# Substitutions in a nanobody against a RelE/StbE family toxin

The target was a RelE/StbE family addiction module toxin from Parabacteroides.

Target sequence: MKIIWDPLVKQQIEQIFRFNQTTFGTSKAKHIVESIYQHINLLKKFPLMGTIEQNTTDWAPPYRYLVEKHCKIYYTVDKDVIYVALIWDTRQDPQKLWTILK

Starting nanobody, numbered sequentially along the chain: EVQLVESGGGLVKPGGSLRLSCAASGFTFSDAAMAWFRQAPGKEREFVSAILPGGRTYYADSVKGRFTISRDNAKNSLYLQMNSLRAEDTAVYYCAASEEGYDGELVLYWGQGTLVTVSS

Computed backbone of the complex, before any changes:
């Protein structure tokens, strides 16, 4: 299994780091980002562990997500490829989510 | 031949506890990532918990604080301690093992499942 990262996700992780670094300090920010990476890397062992996003069940492949605090980490699985598409803050307008995932 | 055999399922009242076991054979248990999944009637199989070879654990949000995954590498066994059980925990619980094949392919193994029923 290999993980392909959307460039948006790498930018979002950097934004999460900077926000938490400013708010809570560097040590806490590193821990938060490490937790996100470790959670995503578990997909190499259990690619189907994420919850299926109900609005995409008819898609090929459907989106799945991992829950990390108040964020959803959206990904797809197709054969031996895991595509990590988006980190979504669930406190945002859900209509924006559908615009991004399309 | 890889075998995963779950046990410990049964009928329990809400608020009760159960401990599931998974006996593993046919692979190097101490090198494997192990997990519990469950499937309720009419639903897709969903992740419950995982434990990595180094001992790091992961839990679905719905079970955090109530369920504890553990492993005993000397006994080739995986466990799930389930406390504060709720009706929505009713499902067939499956043991899973993840290995990497010769060419880096993911190889998943599943047990036959053990039924947990949480009912008044």
């Amino acid at each position: 299994m290999k993980i392909i990262w959307d460039p948006l996700v790498k930018q979002q992780i950097e934004q999460i780091f900077r926000f938490n670094q400013t708010t809570f300090g560097t040590s806490k920010a590193k821990h938060i980002v490490e937790s996100i990476y470790q959670h995503i890397n578990l997909l190499k062992k259990f690619p189907l562990m994420g919850t299926i996003e109900q609005n995409t069940t008819d898609w090929a492949p459907p989106y799945r997500y991992l829950v990390e605090k108040h964020c959803k980490i959206y990904y797809t699985v197709d054969k031996d490829v895991i595509y990590v598409a988006l980190i979504w803050d669930t406190r945002q307008d859900p209509q924006k989510l559908w615009t991004i995932l399309k | 031949e890889v075998q995963l055999v779950e046990s410990g399922g049964g009928l329990v009242k809400p608020g009760g506890s159960l401990r599931l076991s998974c006996a593993a054979s046919g692979f190097t248990f101490s090198d494997a990532a192990m997990a519990w999944f469950r499937q309720a009637p009419g639903k897709e199989r969903e992740f419950v918990s995982a434990i990595l070879p180094g001992g790091r654990t992961y839990y679905a949000d719905s079970v955090k604080g109530r369920f504890t995954i553990s492993r005993d590498n000397a006994k080739n066994s995986l466990y799930l301690q389930m406390n504060s059980l709720r009706a929505e925990d009713t499902a067939v619980y499956y043991c899973a093992a993840s290995e990497e094949g010769y060419d880096g392919e993911l190889v998943l193994y599943w047990g036959q499942g053990t039924l947990v029923t949480v009912s008044s």

All structures and binding effects described here were predicted by computation, and none was measured.

## M34W/A50F

The double substitution M34W/A50F was predicted to impair binding severely. In the starting nanobody, M34 in CDR1 only grazed target F46, while A50 in CDR2 rested against that ring. With bulky aromatics at both positions, the nanobody could not be placed reliably on the target. Crowding near target F46 was a plausible cause, though either substitution could have been responsible. The starting design remained the current lead.

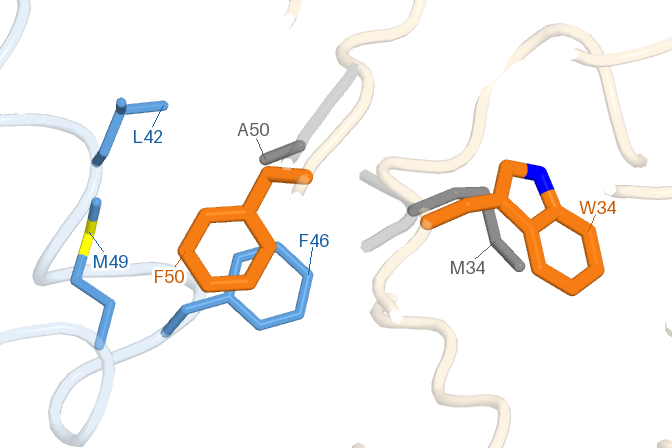
A50F and M34W with target L42, F46 and M49, showing old side chains in gray, new ones in orange and target residues in blue. Only one of the repeated predictions is pictured each time, with dashes for its possible hydrogen bonds; the description keeps to bonds found in a majority of the models.

## S98K/L108I

The S98K/L108I variant was predicted to bind far worse than the current lead. In CDR3, S98 had hydrogen-bonded to the backbone of target K45 and lain against target K45 and F46, and binder L108 had also contacted F46. The variant gave no dependable complex. A long lysine probably could not reproduce serine's close approach to a backbone, but isoleucine's different branching may also have mattered.

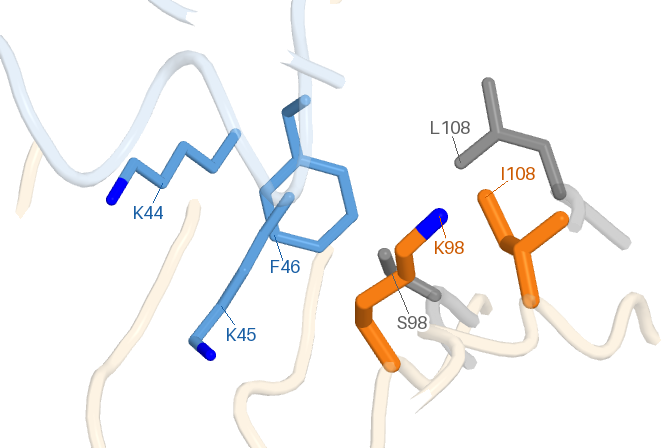
S98K and L108I beside target K44, K45 and F46.

## L106E

L106E was predicted to improve binding and became the current lead. The CDR3 leucine had contacted target M1, K45 and P47. Glutamate instead lay along target K44 and K45 and formed a salt bridge with K45. Elsewhere, binder E105 gained a hydrogen bond to the backbone of target M1, while binder L52 lost contact with target L42. Charge complementarity was the likely benefit: leucine can touch a lysine's hydrocarbon stem, but glutamate can also pair with its charged tip.

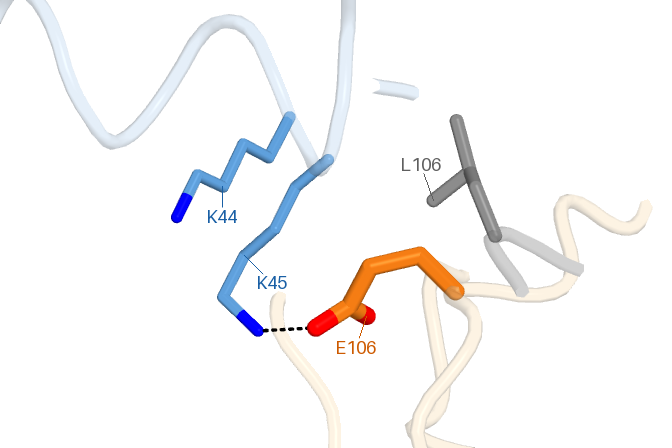
L106E with target K44 and K45, the old binder laid onto the new pose.

## A33L

With A33L, the modelled interaction got much weaker. The CDR1 alanine had sat against target K45 and F46, and the leucine variant found no convincing binding position. Although leucine offers more hydrophobic surface, that helps only where there is room for it, and alanine's methyl group apparently filled the available space.

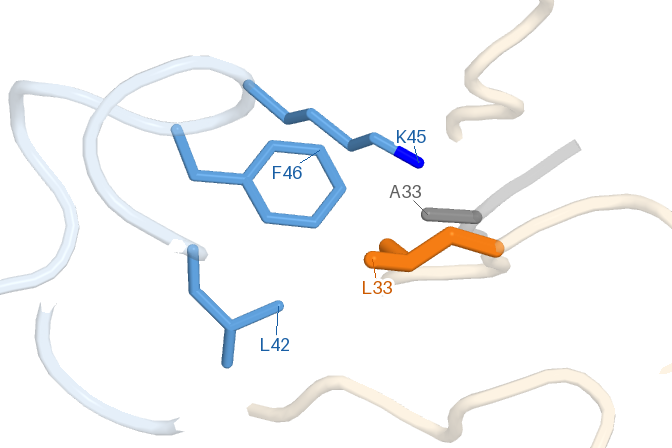
A33L among target L42, K45 and F46.

## A50V/E105Y

A50V/E105Y was computed to be strongly unfavorable. In the current lead, binder A50 lightly brushed target L42 and F46, and binder E105 hydrogen-bonded to the backbone of target M1. The variant's placement was too uncertain to assign new contacts. A branched valine may have crowded the interface, or tyrosine may have disrupted the hydrogen bond, and the pair could not distinguish these explanations.

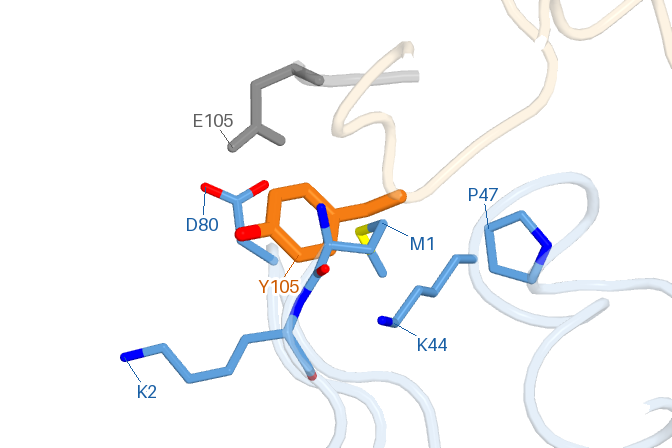
E105Y with target M1, K2, K44, P47 and D80, the variant laid onto the earlier design's pose.

## A33T

A33T was predicted to impair binding greatly. Threonine still contacted target K45 and F46, as alanine had, but binder S98 lost its hydrogen bond to the K45 backbone. Together with A33L, this suggested that even modest extra bulk at position 33 disturbed the close fit. A substitution can keep its own contacts while costing one elsewhere.

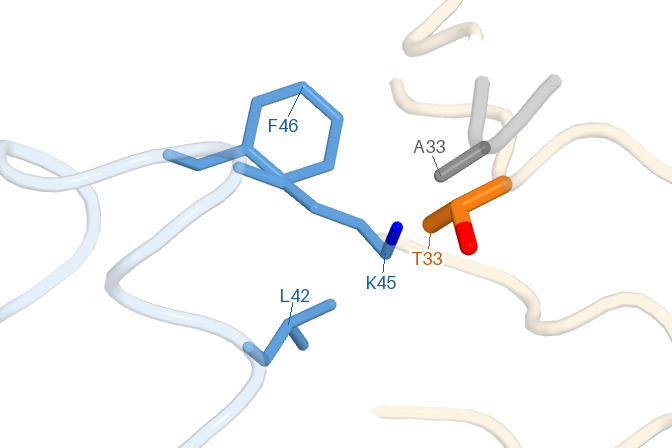
A33T next to target L42, K45 and F46.

## R56K

R56K left predicted binding essentially unchanged. Arginine in CDR2 had lain against target S35 and Q38 and hydrogen-bonded to both, whereas lysine kept only the bond to Q38. Another long, positively charged hydrogen-bond donor seemed sufficient beside this polar stretch of helix. The current lead retained arginine.

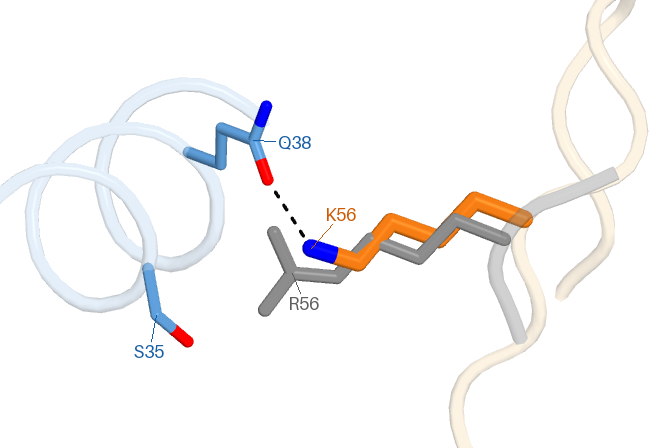
R56K alongside target S35 and Q38.

## R56I/G101L

The R56I/G101L variant was predicted to bind worse and was not kept. Isoleucine made only glancing contact with target Q38, and its nonpolar side chain could not replace arginine's hydrogen bonds to target S35 and Q38. Binder position 101 in CDR3 had no persistent target contact as either glycine or leucine. The lost bonds offered the simplest explanation, although replacing a flexible glycine could also have altered the loop.

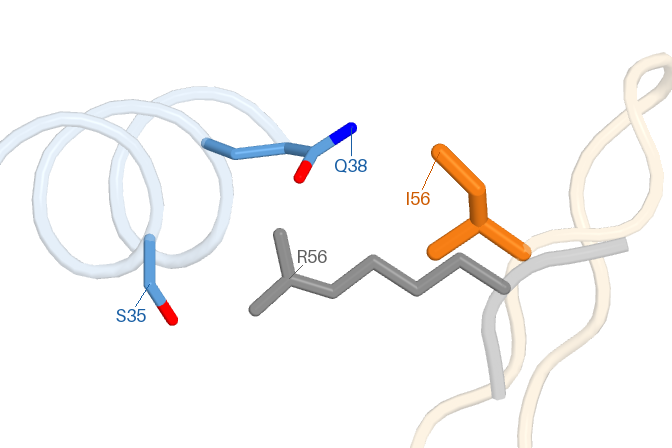
R56I near target S35 and Q38.

## R56K/V107R

R56K/V107R was computed to be favorable, and both substitutions joined L106E in the current lead. Lysine again kept the hydrogen bond to target Q38 while giving up arginine's contact with target S35. Because R56K alone had been neutral in the same background, the comparison pointed to V107R. The contacts did not explain the gain, since neither valine nor arginine at this CDR3 position touched the target consistently.

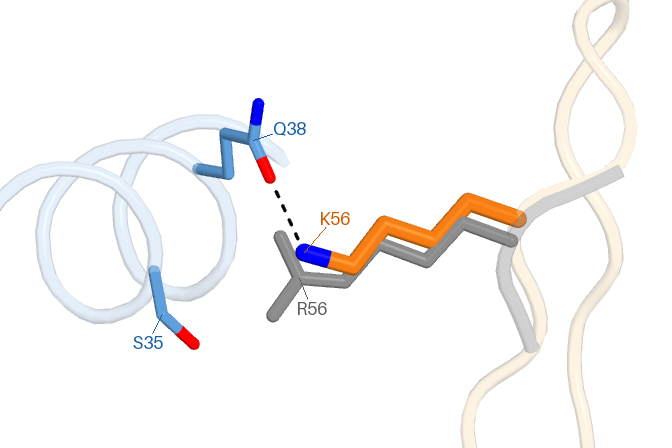
R56K with target residues S35 and Q38.

## Y58F/E106Y

The modelled interaction got weaker with Y58F/E106Y. In CDR2, phenylalanine preserved tyrosine's contacts with target H39 and L42. Tyrosine at binder position 106 lay against target K44 and K45 but could not form glutamate's salt bridge, and a new contact between binder L52 and target K45 did not make up the difference. Loss of the negative charge was the likelier cause, consistent with L106E, though Y58F was not tested alone.

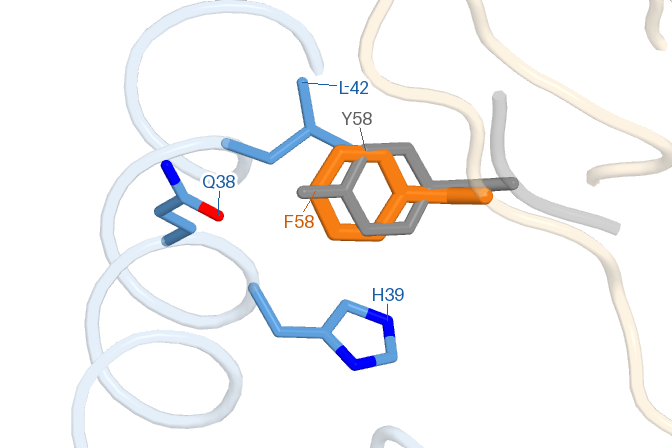
Y58F beside target Q38, H39 and L42.

## A35L

A35L was predicted to bind much worse than the current lead. The CDR1 alanine had rested against target F46, and with leucine no reliable bound arrangement emerged. As at binder position 33, the inference was that a small side chain left room for the target's ring and a larger one competed for that space.

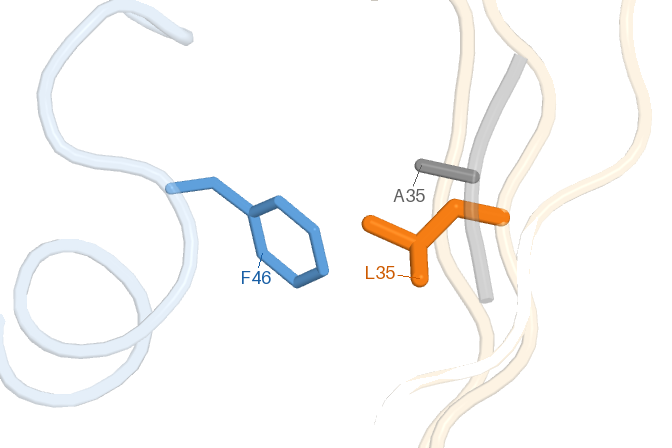
A35L and target F46.

## A50K

A50K was computed to be highly unfavorable. Binder A50 had only a light contact with target F46 in the current lead, yet the lysine variant had no well-defined position on the target. A long, charged side chain was probably hard to accommodate beside this hydrophobic surface. A light contact need not mean that there is space to fill.

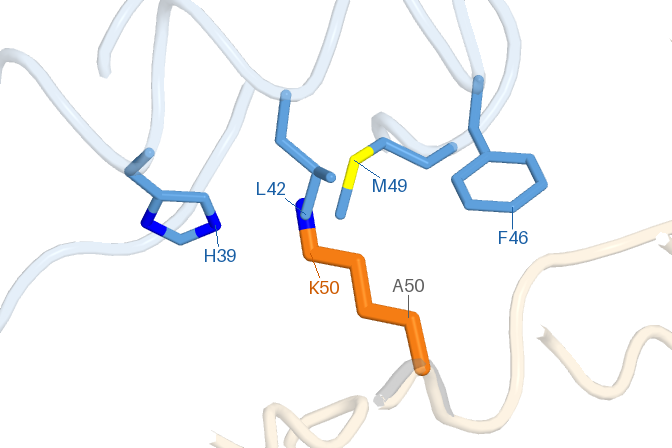
A50K with target H39, L42, F46 and M49, the variant superimposed on the earlier design's pose.

## A35I/K56A

A35I/K56A was predicted to impair binding sharply. Binder A35 had contacted target F46, and binder K56 had hydrogen-bonded to target Q38, but the variant yielded no trustworthy complex for comparison. The A35L result made extra bulk at position 35 a reasonable suspect. Removing the hydrogen-bond donor at position 56 may have added to the cost.

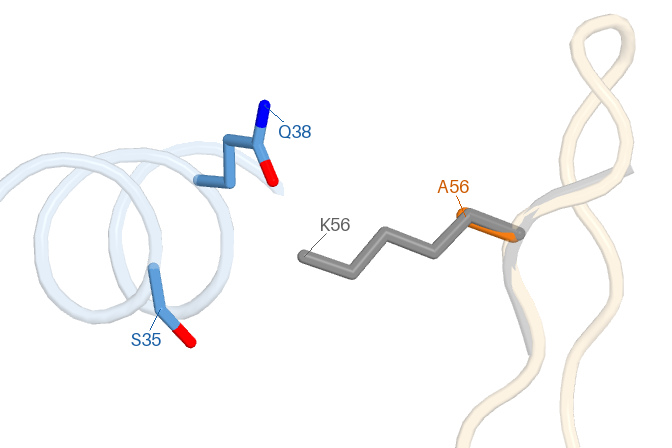
K56A with target S35 and Q38, the variant laid onto the earlier design's pose.

## S98F

S98F made the modelled interaction far weaker. Serine had fitted against target K45 and F46 while bonding to the K45 backbone, and the phenylalanine variant could not be positioned with confidence. Phenylalanine is much larger and has no hydroxyl, so crowding, loss of the hydrogen bond or both could have accounted for the result. The same reasoning fitted the earlier lysine at this position.

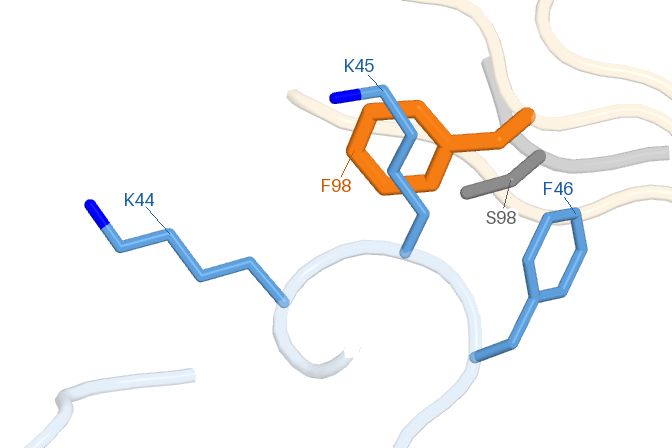
S98F among target K44, K45 and F46.

## L52T/Y102P

The L52T/Y102P variant was predicted to bind better, and both substitutions were carried into the current lead. In CDR2, L52 had leaned on target L42, which the smaller threonine only skimmed. Binder position 102 made no lasting target contact before or after, and framework D61 lost its contact with target V67. These changes did not explain the improvement. Proline might have restrained CDR3 in a useful shape, but neither substitution could be credited alone.

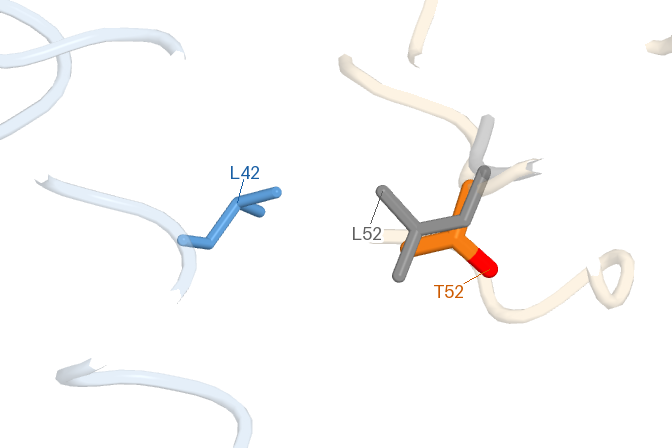
L52T next to target L42.

## Y58S/S98L

Y58S/S98L was computed to be very unfavorable. Binder Y58 had covered target H39 and L42, while binder S98 had contacted target K45 and F46 and bonded to the K45 backbone. No credible binding geometry was found for the variant. It plausibly removed useful surface at position 58 while adding nonpolar bulk at position 98, where other large residues had also fared poorly.

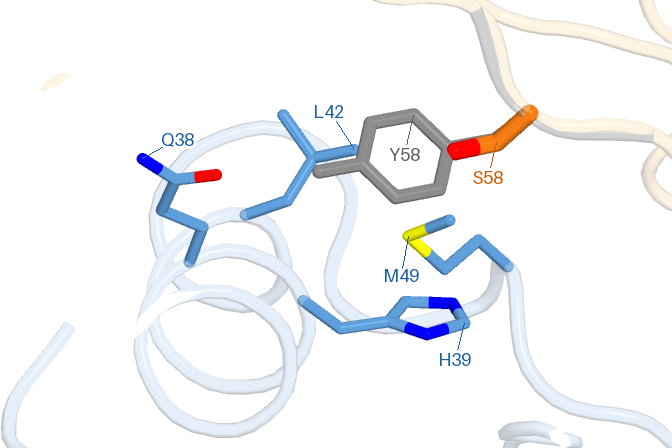
Y58S with target Q38, H39, L42 and M49, the variant overlaid on the earlier design's pose.

## A33Q/Y58Q

With A33Q/Y58Q, the nanobody was predicted to bind far worse. Binder A33 had lain against target K45 and F46, and binder Y58 against target H39 and L42. The variant's bound position was unresolved. Glutamine, like leucine and threonine, was probably too large for position 33. It may also have been a poor replacement for the flat ring at position 58, but the effects were not separated.

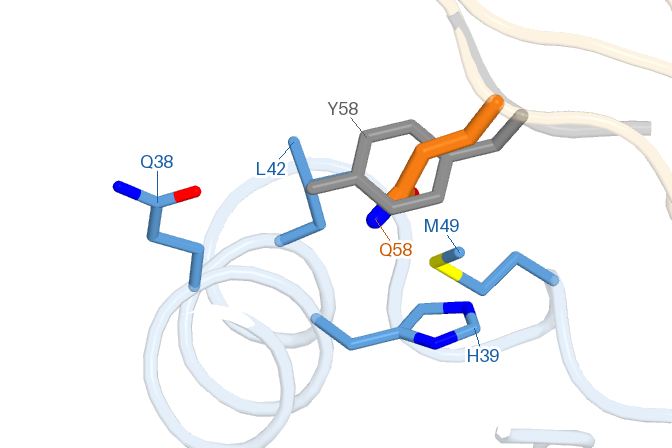
Y58Q near target Q38, H39, L42 and M49.

## E105D/E106K

E105D/E106K was predicted to impair binding severely. The shorter aspartate at binder position 105 lost the hydrogen bond to the backbone of target M1 and had no stable target contact. Lysine at binder position 106 merely grazed target K44, where glutamate had contacted K44 and K45 and formed a salt bridge with K45. Repulsion from the target's lysines was a likely contributor, alongside the lost hydrogen bond.

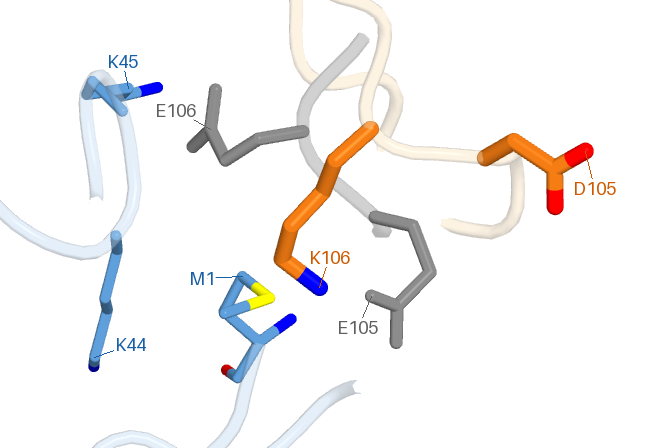
E106K and E105D with target M1, K44 and K45.

## The final design: L52T/R56K/Y102P/L106E/V107R

The best design combined L106E, R56K/V107R and L52T/Y102P. It was predicted to bind far better than the starting nanobody, and its interface was modelled with confidence.

Final sequence: EVQLVESGGGLVKPGGSLRLSCAASGFTFSDAAMAWFRQAPGKEREFVSAITPGGKTYYADSVKGRFTISRDNAKNSLYLQMNSLRAEDTAVYYCAASEEGPDGEERLYWGQGTLVTVSS

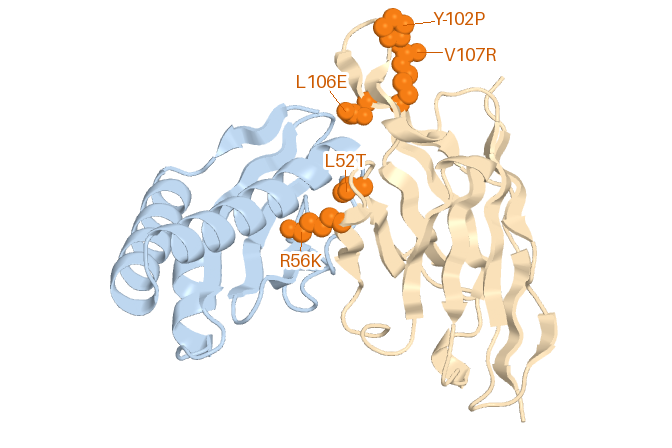
The whole final complex, with the target in pale blue, the binder in pale orange and side chains that differ from the start as orange spheres.

## What this target wants from a binder

The predictions favored a close fit around target F46 and the nearby K45 and M49. Binder A33, A35, A50 and L108 all met F46, framework F37 contacted F46 and M49, and framework F47 contacted M49. Alanine was preferred at binder positions 33, 35 and 50, as was serine at position 98, where it bonded to the backbone of target K45. Each of these four positions had a single substitution to a larger residue that was computed to be strongly unfavorable.

Around that center, the predictions favored glutamate at binder position 106 to pair with target K45, and a long hydrogen-bond donor, lysine or arginine, at position 56 facing target S35 and Q38. They also supported an aromatic ring at position 58 against target H39 and L42, and glutamate at position 105 reaching the backbone of target M1, although that evidence came only from paired substitutions. Binder R107 and the T52/P102 pair were favored for reasons the contacts did not reveal.

The changes to avoid, according to the predictions, were added bulk at binder positions 33, 35, 50 and 98, removal or reversal of the negative charge at position 106, and probably loss of hydrogen bonding at position 56.